# Antibody swaps against a cystatin-domain surface: a residue-by-residue account

## The site and the starting design

This site asks an antibody to do two things at once. Much of the surface is greasy, made of valines, aromatics and a methionine, and rewards close packing. Scattered through it are lysines, a glutamate and exposed backbone, which want charge or hydrogen-bonding partners. A binder that serves only one half neglects the other.

The target is a cystatin domain-containing protein from Protostomia; the cystatin family is best known for inhibitors of cysteine proteases. The binder is an antibody Fv. Every structure and every verdict on binding here was computed by a model, and nothing was measured, so whether any of these designs really binds is unknown.

Target sequence: MSAIGGTGAMKEATDEIQMICKSVKDAVESKLNKTFSEFQATSFKSQVVAGVNYFIKVHVGAGEHLHLRVYKPLPGQGELSLHSVQEGKTGADEIMFF

Starting design, heavy (H:) and light (L:) chains: VH: EVQLVESGGGLVQPGGSLRLSCAASGFTFSDYLMSWVRQAPGKGLEWVSLILSDGSGTYYADSVKGRFTISRDNSKNTLYLQMNSLRAEDTAVYYCAREGQFISPDDGAVWGQGTLVTVSS VL: DIQMTQSPSSLSASVGDRVTITCQASQDVSFFVNWYQQKPGKAPKLLIYDSDDLQTGVPSRFSGSGSGTDFTFTISSLQPEDIATYYCQQLLYLPRTFGQGTKVEIK

A model of the two together, with the target as the first chain:
């Protein structure tokens, strides 16, 4: 159930979202030139396109979070891909589309 | 106020062509996926076509593939549907629709009032 | 293509009644289901997106639930202005298929 305004699409991370995060973790680490010992999805928003864009809040320790944009193509049309990453987020920062 | 206004419908013979236009206002048109959806008289809704926000991808229902072409001009905030080789079963009200994004107020799906296409001898 | 099967195809209820409409997808569509209201002679209007999220400006008597293949749309207390045809639509796959519609009338 969504709240009025921009928070209605936010959902708690599911097992599927955890698996998506796991599958792009190496790409995130490569892009940021960092290694994360904690990499736990906490929440996400989604945007339906020809496929789905997932915007995932990921806890990486010490209260620091990342926001990931991950594209999941339509079935049979390719692999998950990391589109972009935002660093320096807190747990309280709202996921915005980017 | 978000508005979508369709035009270009009318009476056409089988095998003929029409070009539908949809003028968009009240939102950033280039941020949204756009679709055409049709409804034959007294029938349900049928998805026809979709175009990505930057125009880089187009997708069609099998019933119209090869005959219809969706396009957009983001500089004019206008969506188009070129309909060729029209058939009687293409007779419908054609709606222009913005697909919803879901992160802010007024981000949802919006539909125009439709334009009637009648394909008849 | 994903089939969206709505039940019932029509119903008649009294003002104040709770109305329930179901939609079953032929494959798992996660939560990517919208519900629309279409009044006679008008364009469809979005009521519910992502299965259970209420669109801004839509009265709270409308609600949705479900994920995977089974989805439910509810009007908690039917009002005279709710006479319309209601459609579900899945948005995970292309084509973005609709259910066949449910016509709601007042007794």
């Amino acid at each position: 159930m969504s709240a009025i305004g921009g928070t209605g699409a936010m959902k708690e991370a599911t097992d599927e979202i955890q698996m998506i995060c796991k599958s792009v973790k190496d790409a995130v680490e490569s892009k940021l030139n960092k290694t994360f010992s904690e990499f736990q999805a906490t929440s996400f928003k989604s945007q339906v396109v020809a496929g789905v864009n997932y915007f995932i809040k990921v806890h990486v320790g010490a209260g620091e979070h990342l926001h990931l944009r991950v594209y999941k193509p339509l079935p049979g049309q390719g692999e998950l891909s990391l589109h972009s990453v935002q660093e320096g987020k807190t747990g309280a920062d709202e996921i915005m589309f980017f | 106020e978000v508005q979508l206004v369709e035009s270009g419908g009318g009476l056409v013979q089988p095998g003929g062509s029409l070009r539908l236009s949809c003028a968009a206002s009240g939102f950033t048109f280039s941020d949204y996926l756009m679709s055409w959806v049709r409804q034959a008289p007294g029938k349900g809704l049928e998805w026809v076509s979709l175009i990505l926000s930057d125009g880089s991808g187009t997708y069609y229902a099998d019933s119209v593939k090869g005959r219809f072409t969706i396009s957009r001009d983001n500089s004019k905030n206008t969506l188009y549907l070129q309909m060729n080789s029209l058939r009687a079963e293409d007779t419908a009200v054609y709606y222009c629709a913005r697909e919803g994004q879901f992160i802010s107020p007024d981000d949802g799906a919006v539909w125009g009032q439709g334009t009637l296409v009648t394909v008849s001898s | 293509d994903i089939q969206m099967t709505q039940s019932p195809s029509s119903l008649s209820a009294s003002v104040g009644d709770r109305v329930t409409i179901t939609c079953q997808a032929s494959q798992d569509v996660s939560f990517f289901v919208n519900w629309y209201q279409q009044k006679p002679g008008k364009a469809p209007k979005l009521l519910i997106y992502d299965s259970d999220d209420l669109q801004t400006g839509v009265p709270s008597r409308f609600s949705g639930s479900g994920s995977g293949t089974d989805f439910t749309f509810t009007i908690s207390s039917l009002q005279p202005e709710d006479i319309a045809t209601y459609y579900c639509q899945q948005l995970l796959y292309l084509p973005r298929t609709f259910g066949q519609g449910t016509k709601v009338e007042i007794k």

Numbering runs sequentially along each chain. In the starting model, the light chain surrounds target K11 with F31, D50, D52 and D53, while F32 and L91 sit against the strand around V48. The heavy chain reaches V49 and A50 with L33 and Y59, and its CDR-H3 places Q101 and I103 near Q47, K45 and F97.

## H:P105D / L:R96F

The first candidate put aspartate at P105 in CDR-H3 and phenylalanine at R96 in CDR-L3. The pair is predicted to be very harmful, so the starting design stayed the best. P105 had no steady target contact, but the R96 side chain had hydrogen-bonded to the backbone of target V49. Phenylalanine cannot make that bond, a likely part of the loss. Neither new residue was placed with confidence.

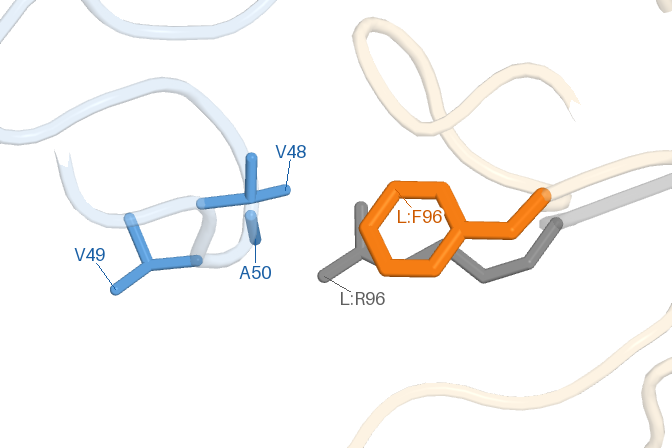
Close-up of L:R96F near target V48, V49 and A50, with the old side chain gray, the new one orange and the target's residues blue. Throughout, dashed lines are the polar contacts of just the one model drawn; the description keeps to bonds found in a majority of the models.

## L:F31S / L:D53S

Here two light-chain residues, F31 in CDR-L1 and D53 in CDR-L2, both became serine. The double swap is predicted to be very harmful, and it was not kept. F31 had packed on target K11 and F44; D53 had formed a salt bridge with K11 and hydrogen bonds to S2. Serine is small and uncharged, so it probably could not replace either the aromatic surface or the charge. The model does not separate the two effects.

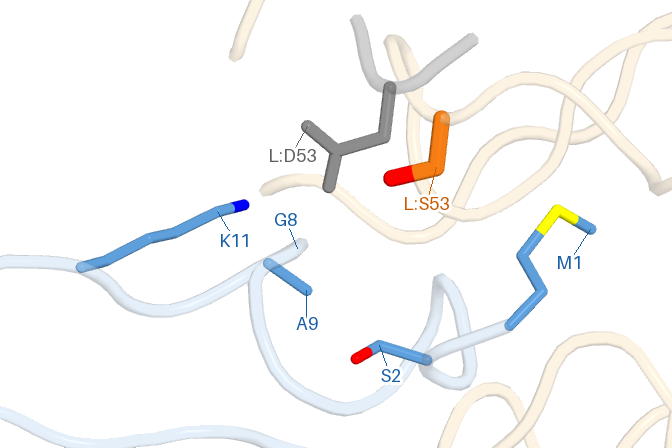
Close-up of L:D53S with target M1, S2, G8, A9 and K11.

## H:I103D / L:F31Y

This candidate changed I103 in CDR-H3 to aspartate and F31 in CDR-L1 to tyrosine. Together they are predicted to be helpful, and the pair was carried forward. Y31 kept the packing on target K11 and F44 and added a hydrogen bond to S46, as its hydroxyl would allow. I103 had packed on K45 and F97, whereas D103 only grazed K45. Neighbouring H:F102 gained contacts with F55 and M96. Which swap mattered more is unresolved.

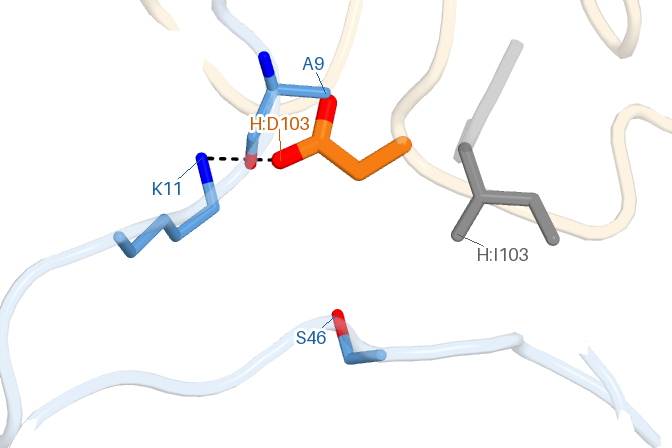
Close-up of H:I103D, the old binder laid onto the new pose, with target A9, K11 and S46.

## H:E99V / H:Q101T / L:Y93M

Three CDR3 residues moved together: E99 to valine and Q101 to threonine in the heavy chain, and Y93 to methionine in the light chain. The set is predicted to be very harmful, leaving the best design so far unchanged. Q101 had packed on and hydrogen-bonded to target Q47, Y93 had packed on P75, and E99 had made only slight contact with V48. Threonine's shorter side chain may not reach Q47 as glutamine did, though any of the three could be responsible.

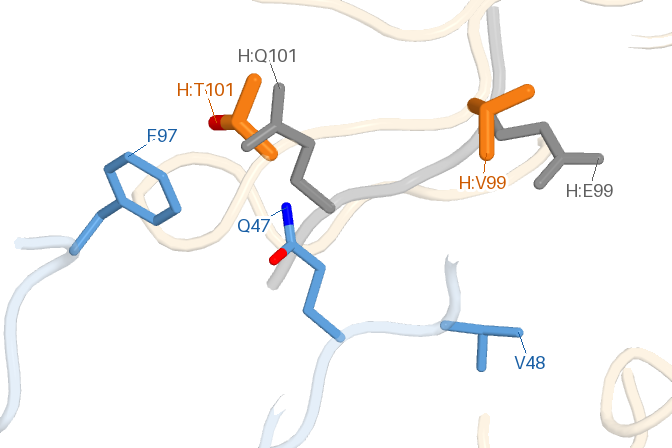
Close-up of H:Q101T and H:E99V, the variant laid onto the earlier design's pose, with target Q47, V48 and F97.

## L:Y31I / L:F32L / L:T56Y

In CDR-L1, Y31 became isoleucine and F32 became leucine; in CDR-L2, T56 became tyrosine. This combination, too, is predicted to be very harmful, and was dropped. Y31 had covered target K11 and F44 and hydrogen-bonded to S46, while F32 had packed on S46, V48 and V52. Isoleucine and leucine are greasy but not aromatic, and isoleucine has no hydroxyl, so both swaps plausibly cost contact. T56 had no steady contact to lose.

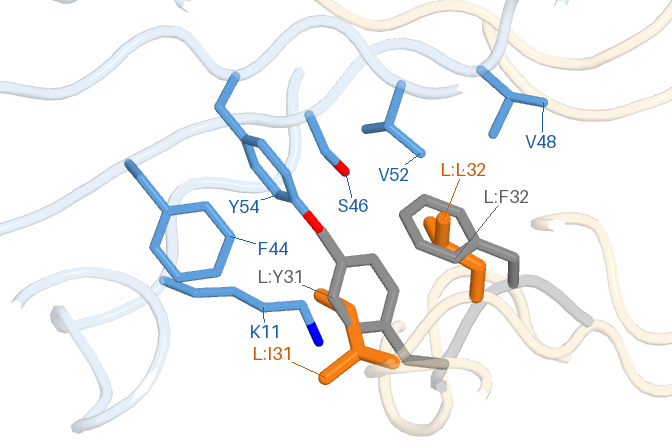
Close-up of L:F32L and L:Y31I with target K11, F44, S46, V48, V52 and Y54.

## H:P105D / L:Y31F

P105 again became aspartate, this time alongside a return of Y31 to phenylalanine. The result is predicted to be harmful, though less drastically than the collapses above, and the best design so far held its place. F31 still packed on target K11 and F44 but lost the hydrogen bond to S46, as expected without a hydroxyl. Around it, L:F32 gained contact with Y54, and the salt bridge to K11 passed from L:D50 to L:D52. D105 touched nothing steadily, so its share is unclear.

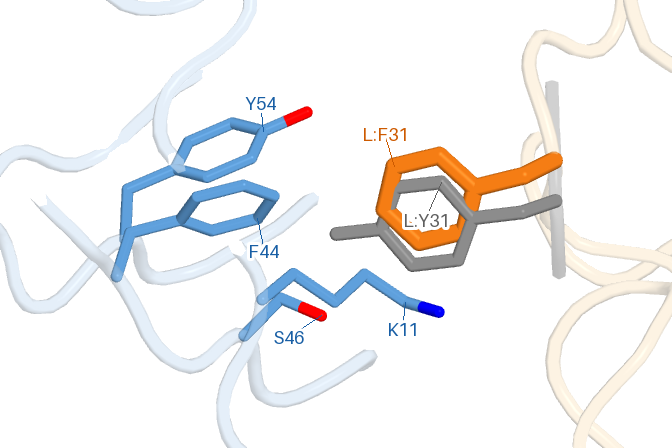
Close-up of L:Y31F with target K11, F44, S46 and Y54.

## H:F102N / H:S104T

Both swaps fell in CDR-H3: F102 to asparagine and S104 to threonine. They are predicted to be very harmful, and neither was retained. F102 had sat among target K45, F55, M96 and F97. Asparagine is smaller and polar, a poor substitute in such a greasy setting, which may explain the loss. S104 had no steady contact, although its swap cannot be cleared.

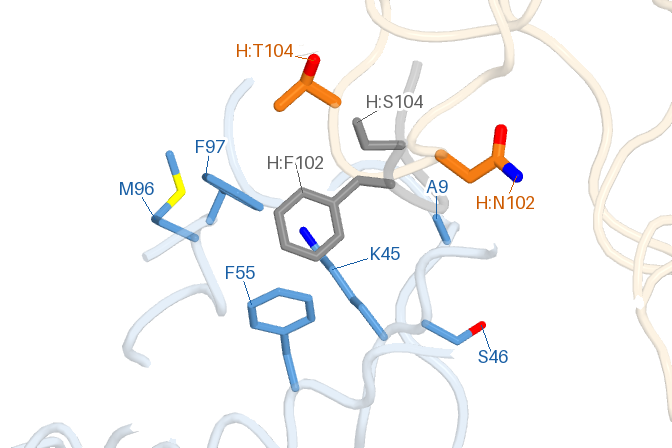
Close-up of H:F102N and H:S104T, the variant laid onto the earlier design's pose, with target A9, K45, S46, F55, M96 and F97.

## H:L33F / H:S104L

L33 in CDR-H1 became phenylalanine and S104 in CDR-H3 became leucine. The model calls this pair very harmful too, and the best design so far stood. L33 had packed on target V49, and S104 had no steady contact. Phenylalanine is bulkier than leucine and may not fit there, but the contacts alone do not settle the cause.

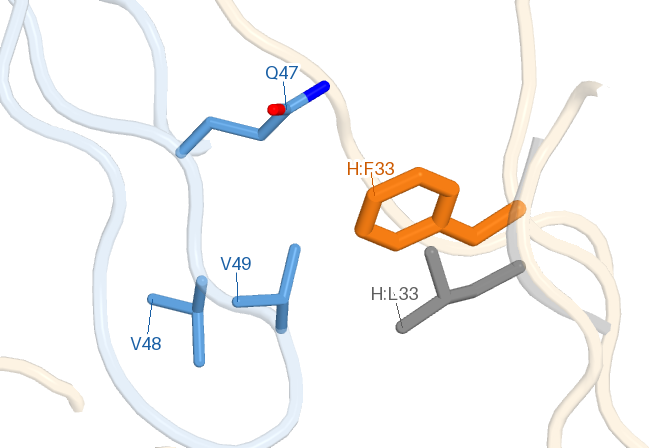
Close-up of H:L33F with target Q47, V48 and V49.

## H:F102R / H:P105I / L:L92F

This candidate placed arginine at F102 and isoleucine at P105 in CDR-H3, with phenylalanine at L92 in CDR-L3. It is predicted to be very harmful and was set aside. F102 had again been packed against target K45, F55, M96 and F97; a positive charge beside K45 and greasy neighbours is a likely liability. L92 had only brushed V52 and L74, and P105 had no steady contact.

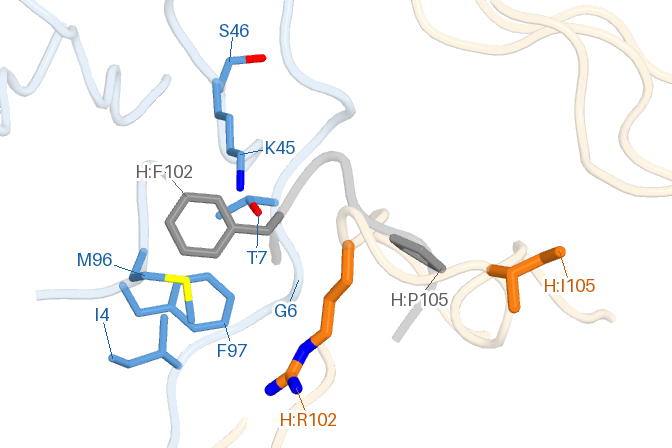
Close-up of H:F102R and H:P105I with target I4, G6, T7, K45, S46, M96 and F97.

## H:D31N / H:Q101R / L:L92Y

D31 in CDR-H1 became asparagine, Q101 in CDR-H3 became arginine, and L92 in CDR-L3 became tyrosine. The trio is predicted to be helpful, and it became the new best design so far. Y92 packed on target V52 and hydrogen-bonded to K72, something leucine's side chain cannot do. R101 gave up the hydrogen bond to Q47 but packed on Q47 and F97. N31, like D31, had no steady contact. The credit stays shared.

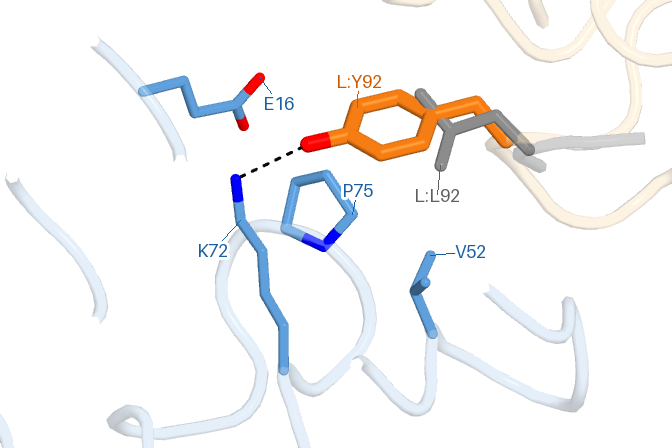
Close-up of L:L92Y with target E16, V52, K72 and P75.

## H:L52N / H:P105D / L:Y49D

L52 in CDR-H2 became asparagine, P105 became aspartate, and Y49 in the light-chain framework became aspartate. As a group they are predicted to be very harmful, so none was carried forward. Y49 had packed on target A9, L52 had made slight contact with A50, and P105 had none that was steady. Losing the tyrosine's packing may have contributed, but these modest contacts do not really explain so large a drop.

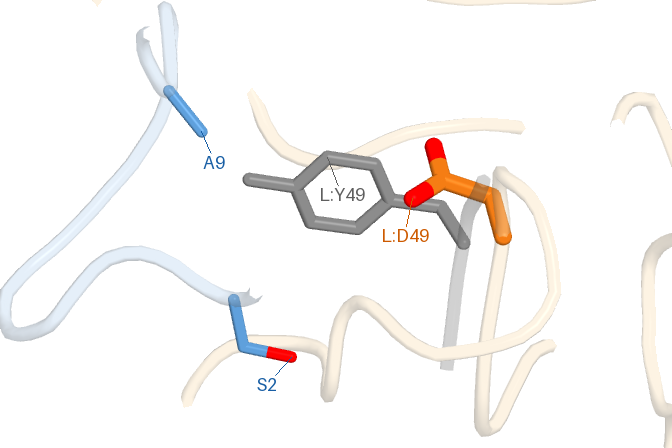
Close-up of L:Y49D with target S2 and A9.

## H:Y59W / H:S104L / L:L94S

Y59 in CDR-H2 became tryptophan, S104 became leucine, and L94 in CDR-L3 became serine. The set is predicted to be very harmful and went no further. Y59 had packed on target A50, and L94 on A50 and L74. Serine offers little greasy surface, so L94S plausibly weakened that patch. S104L had also been present in an earlier collapse, but never on its own.

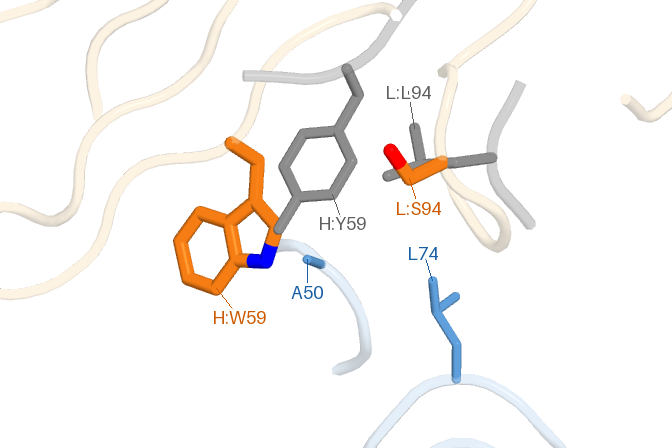
Close-up of L:L94S and H:Y59W with target A50 and L74.

## H:L33D / H:L52N / H:P105D

Here L33 became aspartate, together with asparagine at L52 and aspartate at P105. The trio is predicted to be helpful, and it was carried forward. D33 still packed on target V49 and its side chain added a hydrogen bond to the backbone of A50, which leucine could not make. N52 only grazed A50, as L52 had, and D105 remained without steady contact. H:N31 gained a hydrogen bond from its backbone to Q47 and packing on F97, while R101 and D103 lost contact with F97, and F102 with Q47. L52N and P105D had failed alongside Y49D, so their effect seems to depend on their company.

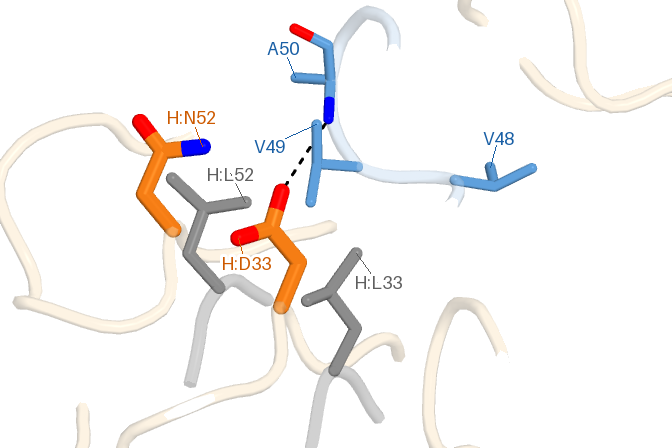
Close-up of H:L33D and H:L52N with target V48, V49 and A50.

## H:D33N / H:E99F / H:D103N

D33 and D103 each became asparagine, and E99 became phenylalanine. The combination is predicted to be very harmful, and the best design so far was kept. D33 had packed on target V49 and hydrogen-bonded to the A50 backbone; E99 had barely met V48. D103 had sat near E94, a like charge, so neutralising it might have been expected to ease repulsion. Any such relief did not rescue the set, and the contacts do not say why.

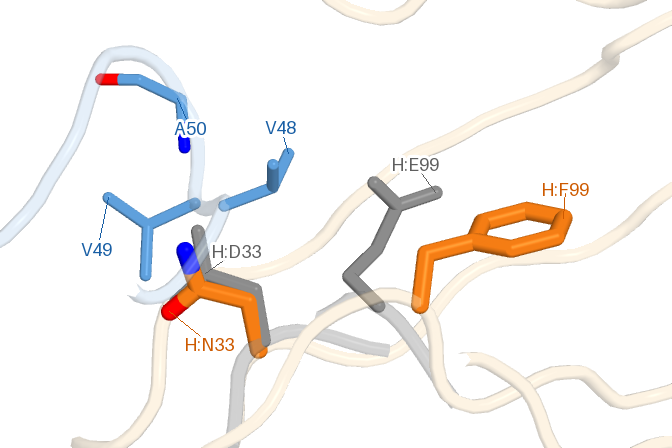
Close-up of H:D33N and H:E99F, the variant laid onto the earlier design's pose, with target V48, V49 and A50.

## H:Y59Q / L:Y31E / L:L91N

Y59 became glutamine, Y31 became glutamate, and L91 in CDR-L3 became asparagine. All three together are predicted to be very harmful, and they were discarded. Y59 had packed on target A50, L91 on V48, and Y31 on K11 and F44 with its hydrogen bond to S46. Glutamate's charge might suit K11, but the set replaced three greasy contacts with polar groups, a likely cost.

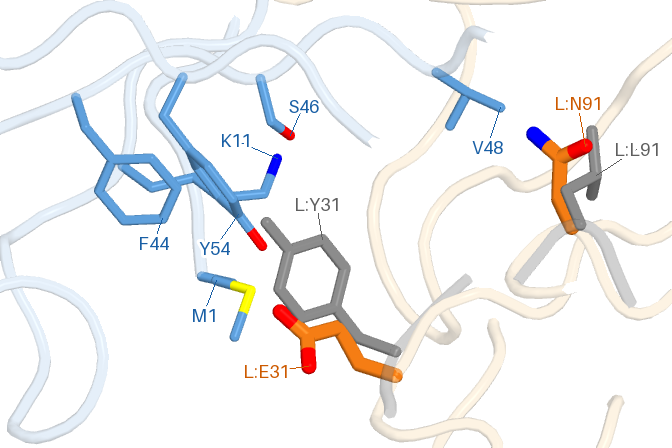
Close-up of L:Y31E and L:L91N, the variant laid onto the earlier design's pose, with target M1, K11, F44, S46, V48 and Y54.

## H:R101M / H:A109P / L:Y49D

R101 became methionine, A109 in CDR-H3 became proline, and Y49 became aspartate. The set is predicted to be harmless, with no clear gain, so it was not adopted. Residue 101 grazed target S46 and Q47 before and after, and A109 had no steady contact either way. Y49 had only brushed G8 and A9, and D49 let go of them. With so little contact at stake, a flat result is unsurprising.

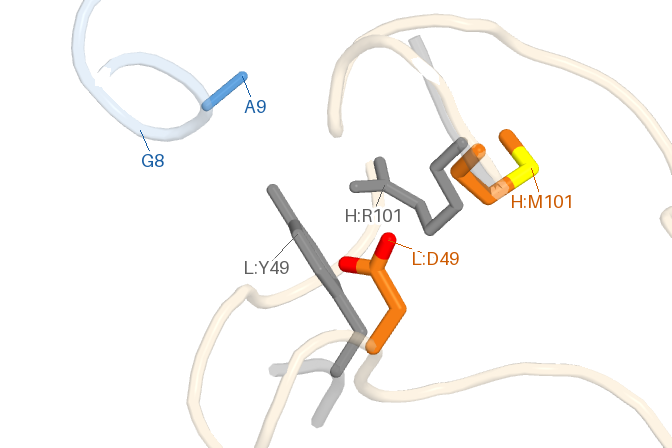
Close-up of H:R101M and L:Y49D with target G8 and A9.

## The overall best design

The best design overall was the one carrying H:D31N, L33D, L52N, Q101R, I103D and P105D, with L:F31Y and L92Y. It is predicted to be far better than the starting design, with a confidently modelled interface.

Final design, both chains: VH: EVQLVESGGGLVQPGGSLRLSCAASGFTFSNYDMSWVRQAPGKGLEWVSLINSDGSGTYYADSVKGRFTISRDNSKNTLYLQMNSLRAEDTAVYYCAREGRFDSDDDGAVWGQGTLVTVSS VL: DIQMTQSPSSLSASVGDRVTITCQASQDVSYFVNWYQQKPGKAPKLLIYDSDDLQTGVPSRFSGSGSGTDFTFTISSLQPEDIATYYCQQLYYLPRTFGQGTKVEIK

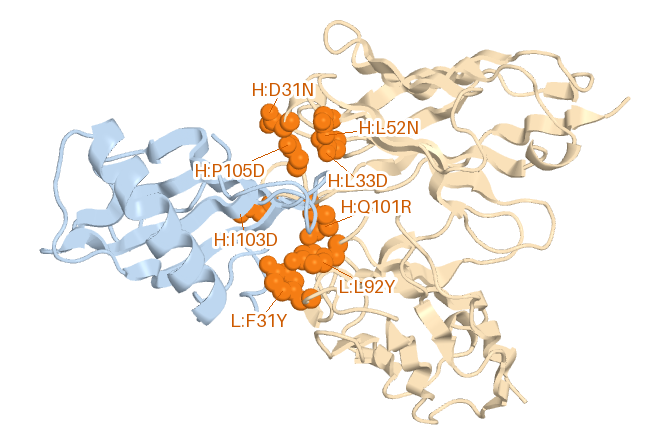
The whole final complex, target pale blue and binder pale orange, with the side chains that differ from the start as orange spheres.

## What this target wants from a binder

The predictions favor an aromatic residue with a hydroxyl at L:31. Tyrosine there serves target K11, F44 and S46; phenylalanine came out worse, and serine, isoleucine and glutamate sat in failed sets, though always with other swaps. Nearby, the acids L:D50 and D53 answer K11's charge, and L:F32 and L91 supply greasy contact to V48.

At H:102, phenylalanine suits the pocket of K45, F55, I95, M96 and F97; both polar replacements, asparagine and arginine, belonged to collapses. H:33 appears to favor aspartate, which reaches the A50 backbone, over phenylalanine or asparagine. L:R96 provides a similar bond to the V49 backbone. At L:92, tyrosine pairs with K72, while L:Y93 and L94 cover P75 and L74. H:Y59 packs on A50, and neither tryptophan nor glutamine appeared in a successful set.

H:D103 is more ambiguous: it arrived in a helpful pair, yet lies near E94. H:105 and L:49 gave results that varied with their companions, so they are weak levers. What the predictions advise against is stripping aromatic or greasy contacts from the centre, removing the acids around K11, or changing several contact residues at once, which also hides the cause.